The target is the bacterial flagellar secretion chaperone FliS.

Target sequence: MVNAAYAVNAYTQTKVTTAYNPVDLIIMLYDGATDFLEKAATAIKMKEVVVKIKYIDKTMAIIEELLKALNFEVGGEIALNLQNLYLHMMRELVLANAKNDINKINHVISLLRNLREAWVQIRNQV

Starting minibinder sequence: NEEEEENREFLAYLGAVILALMNLPPGEDEEMAEEILDKAARYIKAYLFEDDLSEEEIEEFKELREEFKELAIEFLKRVQ

Folding the sequences together gives this model.
Amino acid sequence: MVNAAYAVNAYTQTKVTTAYNPVDLIIMLYDGATDFLEKAATAIKMKEVVVKIKYIDKTMAIIEELLKALNFEVGGEIALNLQNLYLHMMRELVLANAKNDINKINHVISLLRNLREAWVQIRNQV
Amino acid sequence: NEEEEENREFLAYLGAVILALMNLPPGEDEEMAEEILDKAARYIKAYLFEDDLSEEEIEEFKELREEFKELAIEFLKRVQ
């Protein structure tokens, strides 16, 4: 999957220095979402329903804003692919929450890690 | 609750700011863009580790969130 590379190349043209890059914020959000989902999976194992809901809701909020931040004018098909992936993640998390399904949580974590690696590769090309 | 609503508002401004920064022409508004990135990164860390923050740290990061929001609003007006 290379859709993030195309979008991020257009996104990184504004940086004067390498100390701060908006891609770094995206990576931080992915890391946060992954961490929250690991906590939600642990909460399912411990039967801590309120903690599970808290961390799934926090993850959903991050994904919703990543979805809203997509630039379809620049990203085109890549932005559409990201949109579909984010929507898929959200659907999986709704089901994971309803059914206490750790496998669905782990699936979303794997998708976030794969996308994170793509962003990291693009960030390093700047 | 009120804190959850404030964090959702922060995330909404963050999304808009990320999009605008990605489209910012080289050399334009660099000082403001760097300040916005710094405040956003610092608050994202606080948001991610909120369960580990002291009451004093929580109040400090609430102020940072408001500072980011004010800068984000100003920045987004300038680049429209």

All structures and outcomes here are computed predictions, and none has been measured at the bench.

## Mutant 1: L24Y

The binder mutation L24Y outperforms the starting design in silico and is carried forward. Position 24 sits in a loop, where neither leucine nor tyrosine keeps a steady contact with FliS. Elsewhere, binder A41 meets target Y20 and binder N23 settles against target N71, while binder A40 loosens from target L25. These indirect changes do not clearly explain the gain.

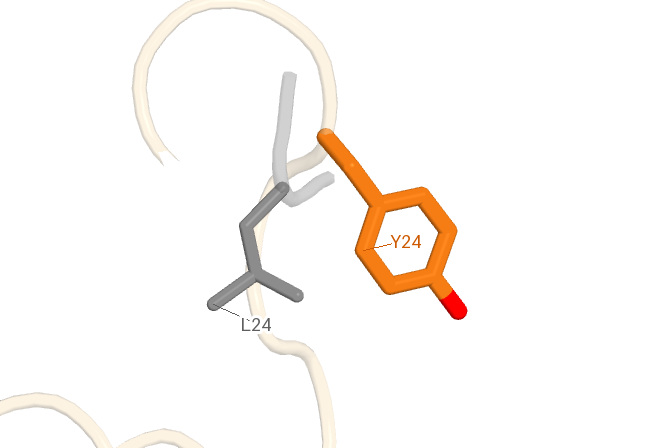
L24Y, with the old binder overlaid on the new pose, shows the old side chain in gray and the new in orange; target residues, blue in close-ups, are too distant to appear here. Each close-up shows one of several predicted models, with close polar atoms joined by dashes; only those that persist from model to model count as bonds in the text.

## Mutant 2: L37E

With L37E, in helix 2, the modelled interface deteriorates sharply. Leucine lies against target Y20, N21, P22 and L25, whereas the glutamate mutant cannot be placed reliably on FliS. Burying a charge in this largely nonpolar patch is probably too costly, and L37 stays.

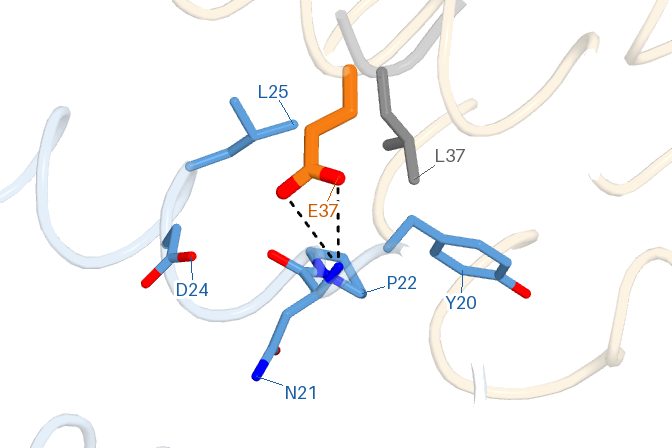
L37E is shown with target Y20, N21, P22, D24 and L25.

## Mutant 3: L19V

L19V, in helix 1, performs about as well in silico as the best design so far and is not adopted. Leucine reaches target A69 and N71, but the shorter valine reaches only A69, and binder N23 also loses its packing against N71. That packing appears to contribute little.

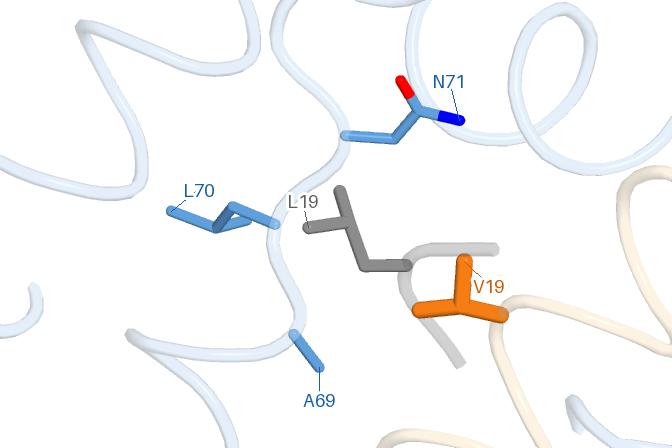
L19V appears beside target A69, L70 and N71.

## Mutant 4: G15A

The modelled interface improves with G15A, which joins L24Y in the best design so far. In helix 1, glycine only grazes target A69, and alanine lightly brushes both E65 and A69. Binder R8 gains a salt bridge to target E65 and binder I18 picks up target P22, although binder N23 lets go of target N71. Alanine favors a helix more than glycine does, so it may help by steadying its neighbors.

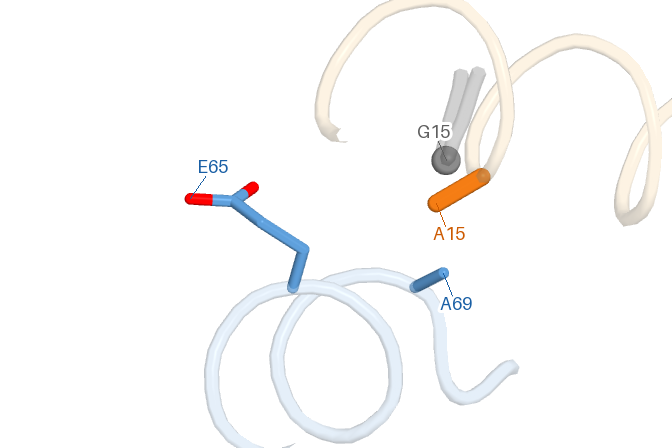
G15A is drawn with target E65 and A69.

## Mutant 5: A15N

A15N underperforms the best design so far by a wide margin in silico. Asparagine rests against target A69 and hydrogen-bonds to the backbone of target E65, but the salt bridges from binder R8 to target E65 and from binder E50 to target K54 disappear. A larger polar group seems to disturb more than its hydrogen bond repays, so alanine stays.

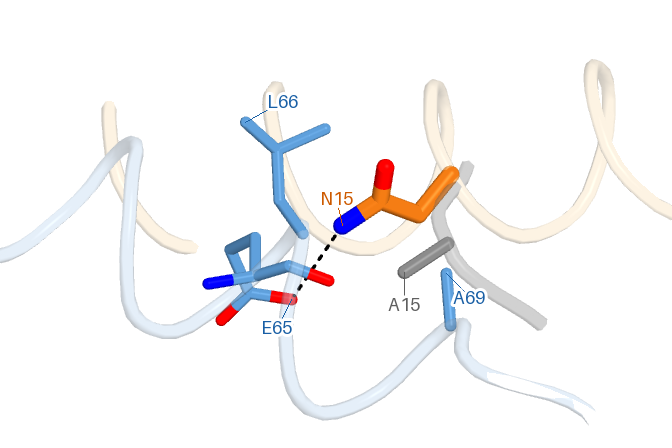
A15N is shown with target E65, L66 and A69.

## Mutant 6: L11F

L11F, in helix 1, makes the modelled interface deteriorate severely and is dropped. Leucine fits against target A61, I62 and E65, while phenylalanine meets L29 and E65 in a shifted pose. Binder R8 loses its salt bridge to target E64, and new contacts from binder L48 and D51 do not compensate. The ring is probably too bulky for the original fit.

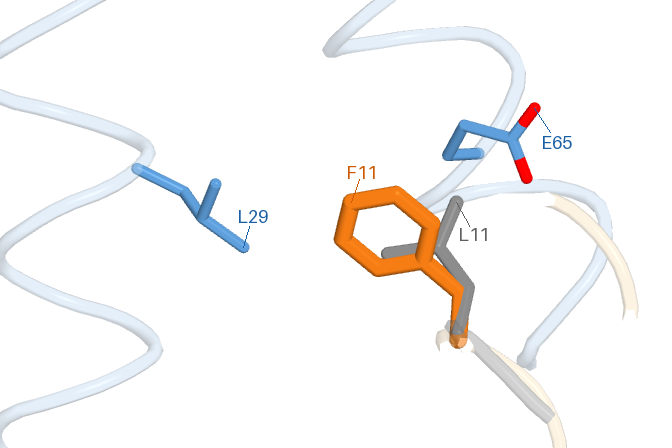
L11F appears with target L29 and E65, with the old binder overlaid on the new pose.

## Mutant 7: A15I

In silico, A15I underperforms the best design so far. Isoleucine touches more of the target than alanine does, reaching L29, E65, L66 and A69. However, binder A41, Y47 and E50 lose contacts with target M28, F36 and K54, respectively. Extra bulk on helix 1 may keep helix 2 from seating properly, and A15 is retained.

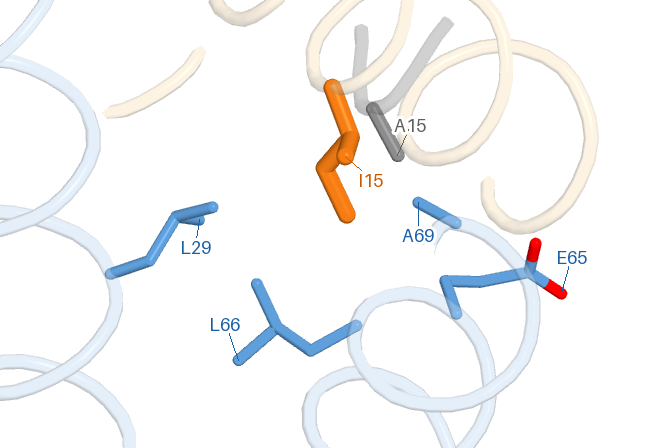
A15I is drawn among target L29, E65, L66 and A69.

## Mutant 8: A40Q

A40Q, in helix 2, underperforms heavily in silico and is discarded. Alanine only skims target L25, yet with glutamine the prediction finds no dependable binding arrangement. A plausible reading is that this spot has no room for a long polar side chain.

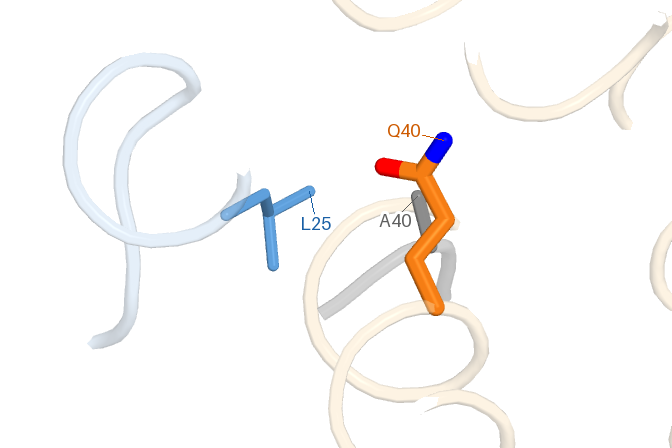
A40Q is shown next to target L25.

## Mutant 9: L11M

The modelled interface deteriorates greatly with L11M, so leucine stays. Its fit against target A61, I62 and E65 gives way to an uncertain placement of the whole binder. Since methionine and phenylalanine are both hydrophobic, the site seems to need leucine's branched shape as well as its nonpolar character.

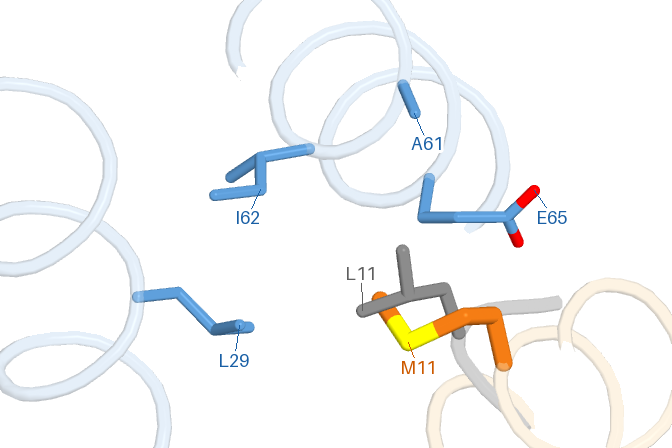
L11M appears with target L29, A61, I62 and E65.

## Mutant 10: I18M

I18M, in helix 1, strongly underperforms the best design so far in silico and is rejected. Isoleucine nestles against target P22, L25 and I26, while the methionine mutant has no trustworthy pose. A longer, flexible chain may suit this hydrophobic patch less well than a compact, branched one.

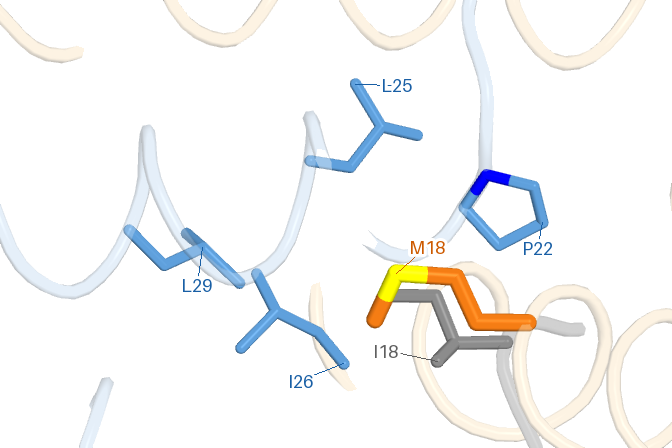
I18M is drawn with target P22, L25, I26 and L29.

## Mutant 11: L37Y

L37Y leaves the modelled interface about as good as before and is not kept. Tyrosine retains leucine's contacts with target Y20 and L25 and trades P22 for N21, hydrogen-bonding to its backbone. Binder I18 also loses target P22. Unlike glutamate, the ring presumably supplies enough nonpolar surface to stand in for leucine.

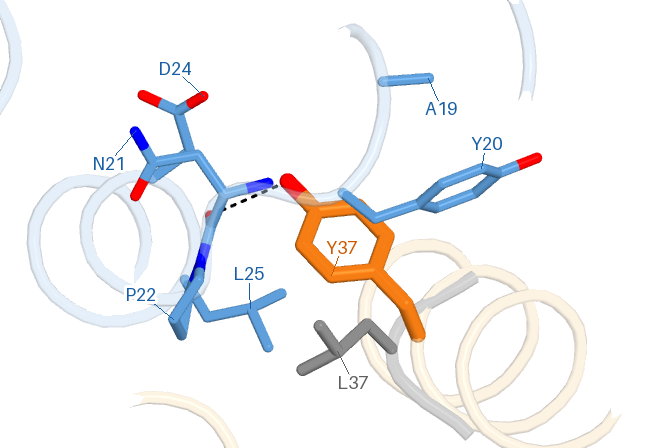
L37Y is shown with target A19, Y20, N21, P22, D24 and L25.

## Mutant 12: I18V

I18V comes out roughly level with the best design so far in silico, so isoleucine remains. Valine preserves the contacts with target P22, L25 and I26, and binder L14 now also reaches L25. Both residues branch at the beta carbon, which supports the idea that compact branching matters here.

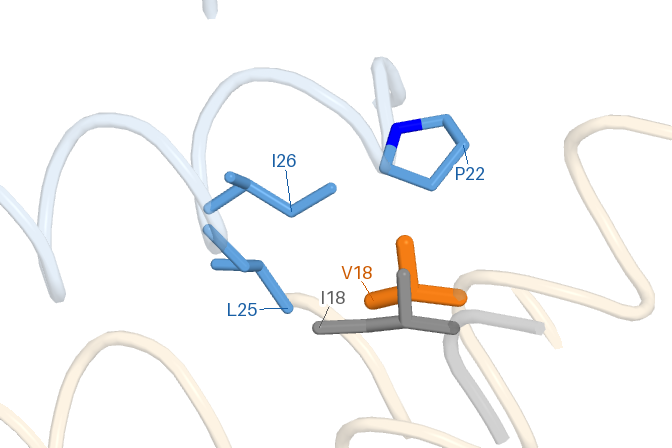
I18V appears beside target P22, L25 and I26.

## Mutant 13: L48Y

With L48Y, in helix 2, the modelled interface deteriorates drastically, and leucine is retained. L48 lies over target G32 and F36, probably using the hollow that glycine leaves on the target helix. The tyrosine mutant cannot be positioned with confidence, perhaps because its ring and hydroxyl overfill that space.

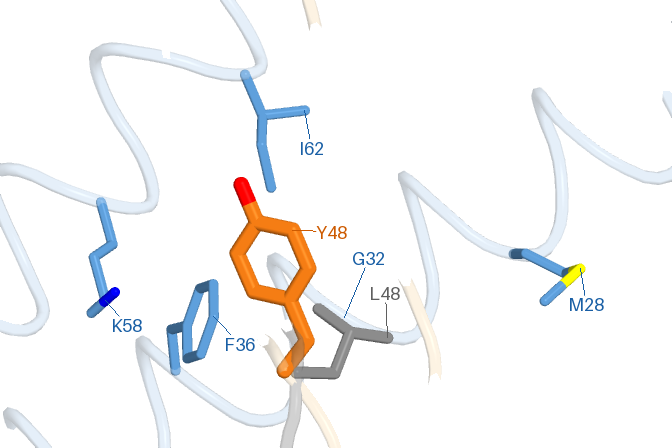
L48Y, overlaid on the earlier design's pose, is drawn with target M28, G32, F36, K58 and I62.

## Mutant 14: E34R

E34R, in helix 2, makes no appreciable difference in silico and is set aside. Glutamate only brushes target T17, and arginine does the same with target T18. Neither has a firm partner, which probably explains why reversing the charge matters so little.

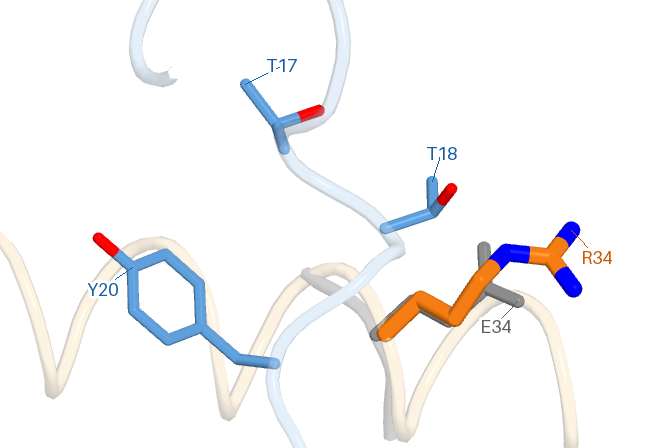
E34R is shown near target T17, T18 and Y20.

## Mutant 15: E34D

E34D outperforms the best design so far in silico and is carried forward. Where glutamate hardly engages the target, aspartate forms a hydrogen bond to target Y11 and a salt bridge to target K15, though binder I44 loses touch with target L25. The charge is unchanged, so the gain likely comes from the shorter side chain holding its carboxylate where both partners can reach it.

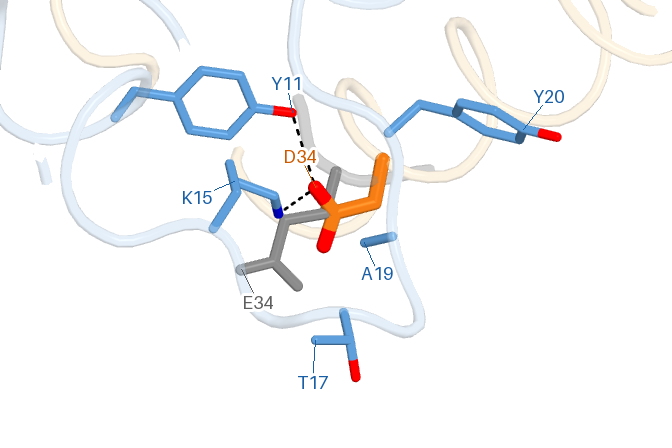
E34D appears with target Y11, K15, T17, A19 and Y20.

## Mutant 16: L37R

L37R causes a steep deterioration of the modelled interface and is rejected. Arginine keeps target Y20 and N21 and hydrogen-bonds to the Y20 backbone, but it gives up leucine's contacts with target P22 and L25. Binder I18 loses P22 as well. Taken with glutamate and tyrosine, this suggests that the patch accepts nonpolar bulk but neither sign of charge.

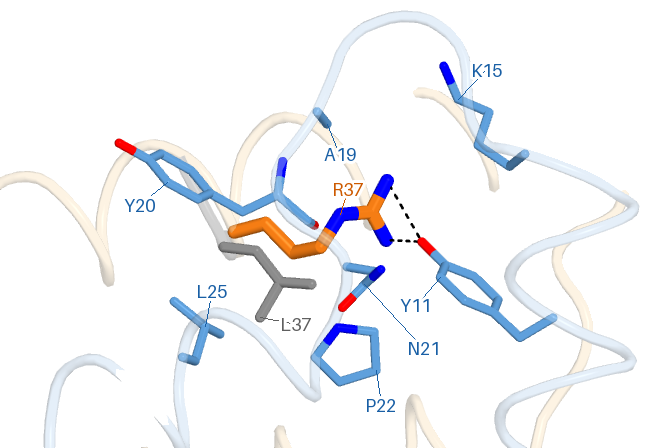
L37R is drawn with target residues including Y20, N21, P22 and L25.

## Mutant 17: Y47F

Y47F, in helix 2, roughly matches the best design so far in silico, and tyrosine stays. Tyrosine leans on target F36, whereas phenylalanine only grazes F36 and K58, and binder N23 gains a contact with target V74. The hydroxyl appears dispensable.

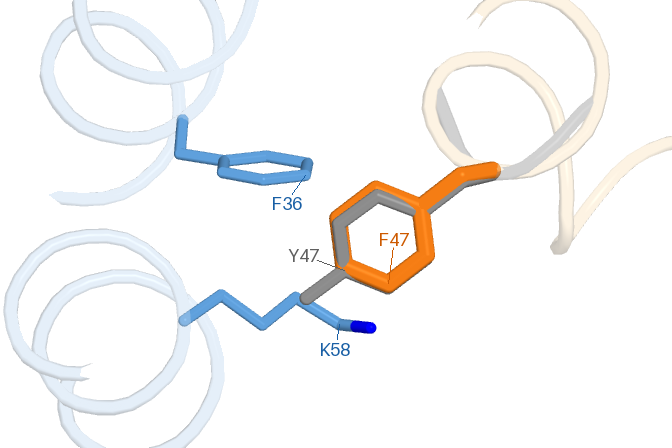
Y47F is shown beside target F36 and K58.

## Mutant 18: L21V

L21V, in helix 1, underperforms in silico and is not adopted. Leucine touches target Y11 and P22 and makes a backbone hydrogen bond to target N9. Valine keeps only P22, although binder I44 regains target L25. It seems too short to hold the target's N-terminal segment.

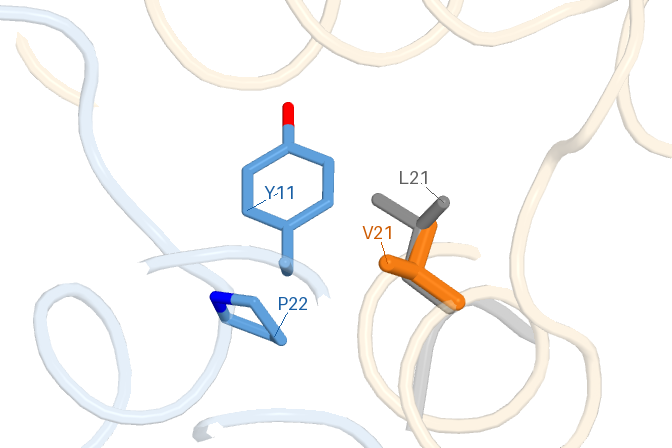
L21V appears with target Y11 and P22.

## The resulting design and what FliS favors

The best design overall carries L24Y, G15A and E34D. It far outperforms the starting design in silico, and its interface is predicted with confidence.

Final sequence: NEEEEENREFLAYLAAVILALMNYPPGEDEEMADEILDKAARYIKAYLFEDDLSEEEIEEFKELREEFKELAIEFLKRVQ

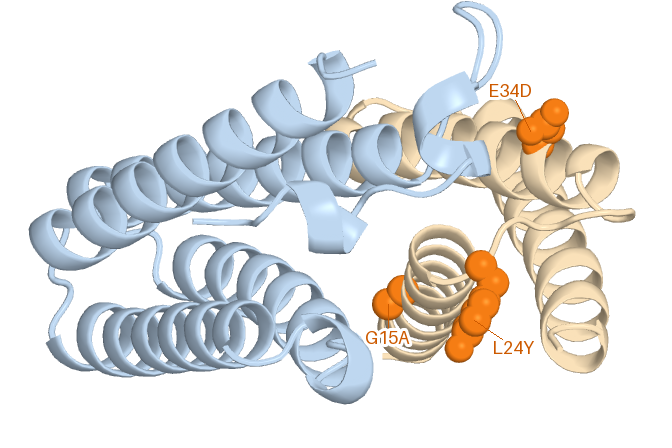
The final complex shows FliS in pale blue and the binder in pale orange, with the side chains from L24Y, G15A and E34D as orange spheres.

The predictions favor a closely fitted hydrophobic face spread over two binder helices. On helix 1, that means leucine at 11 against target A61, I62 and E65, isoleucine or valine at 18 against target P22, L25 and I26, and leucine at 21 against target Y11 and P22. On helix 2, it means leucine or tyrosine at 37 by target Y20 and L25, and leucine at 48 over target G32 and F36. Alanine does best among the residues tried at binder positions 15 and 40, and tyrosine is favored at loop position 24 for reasons that remain unclear.

Around that core, the predictions favor aspartate at binder position 34, paired with target Y11 and K15. Modelled salt bridges also link binder R8 to target E64 and E65, binder E50 to target K58, and binder D51 to target K54, though no mutant tests them directly. Binder positions 19 and 47 tolerate the conservative swaps tried.

For predicted binding, the things to avoid are charge at binder position 37, larger side chains at 15 and 40, aromatic bulk at 11 and 48, methionine at 11 and 18, and shortening to valine at 21.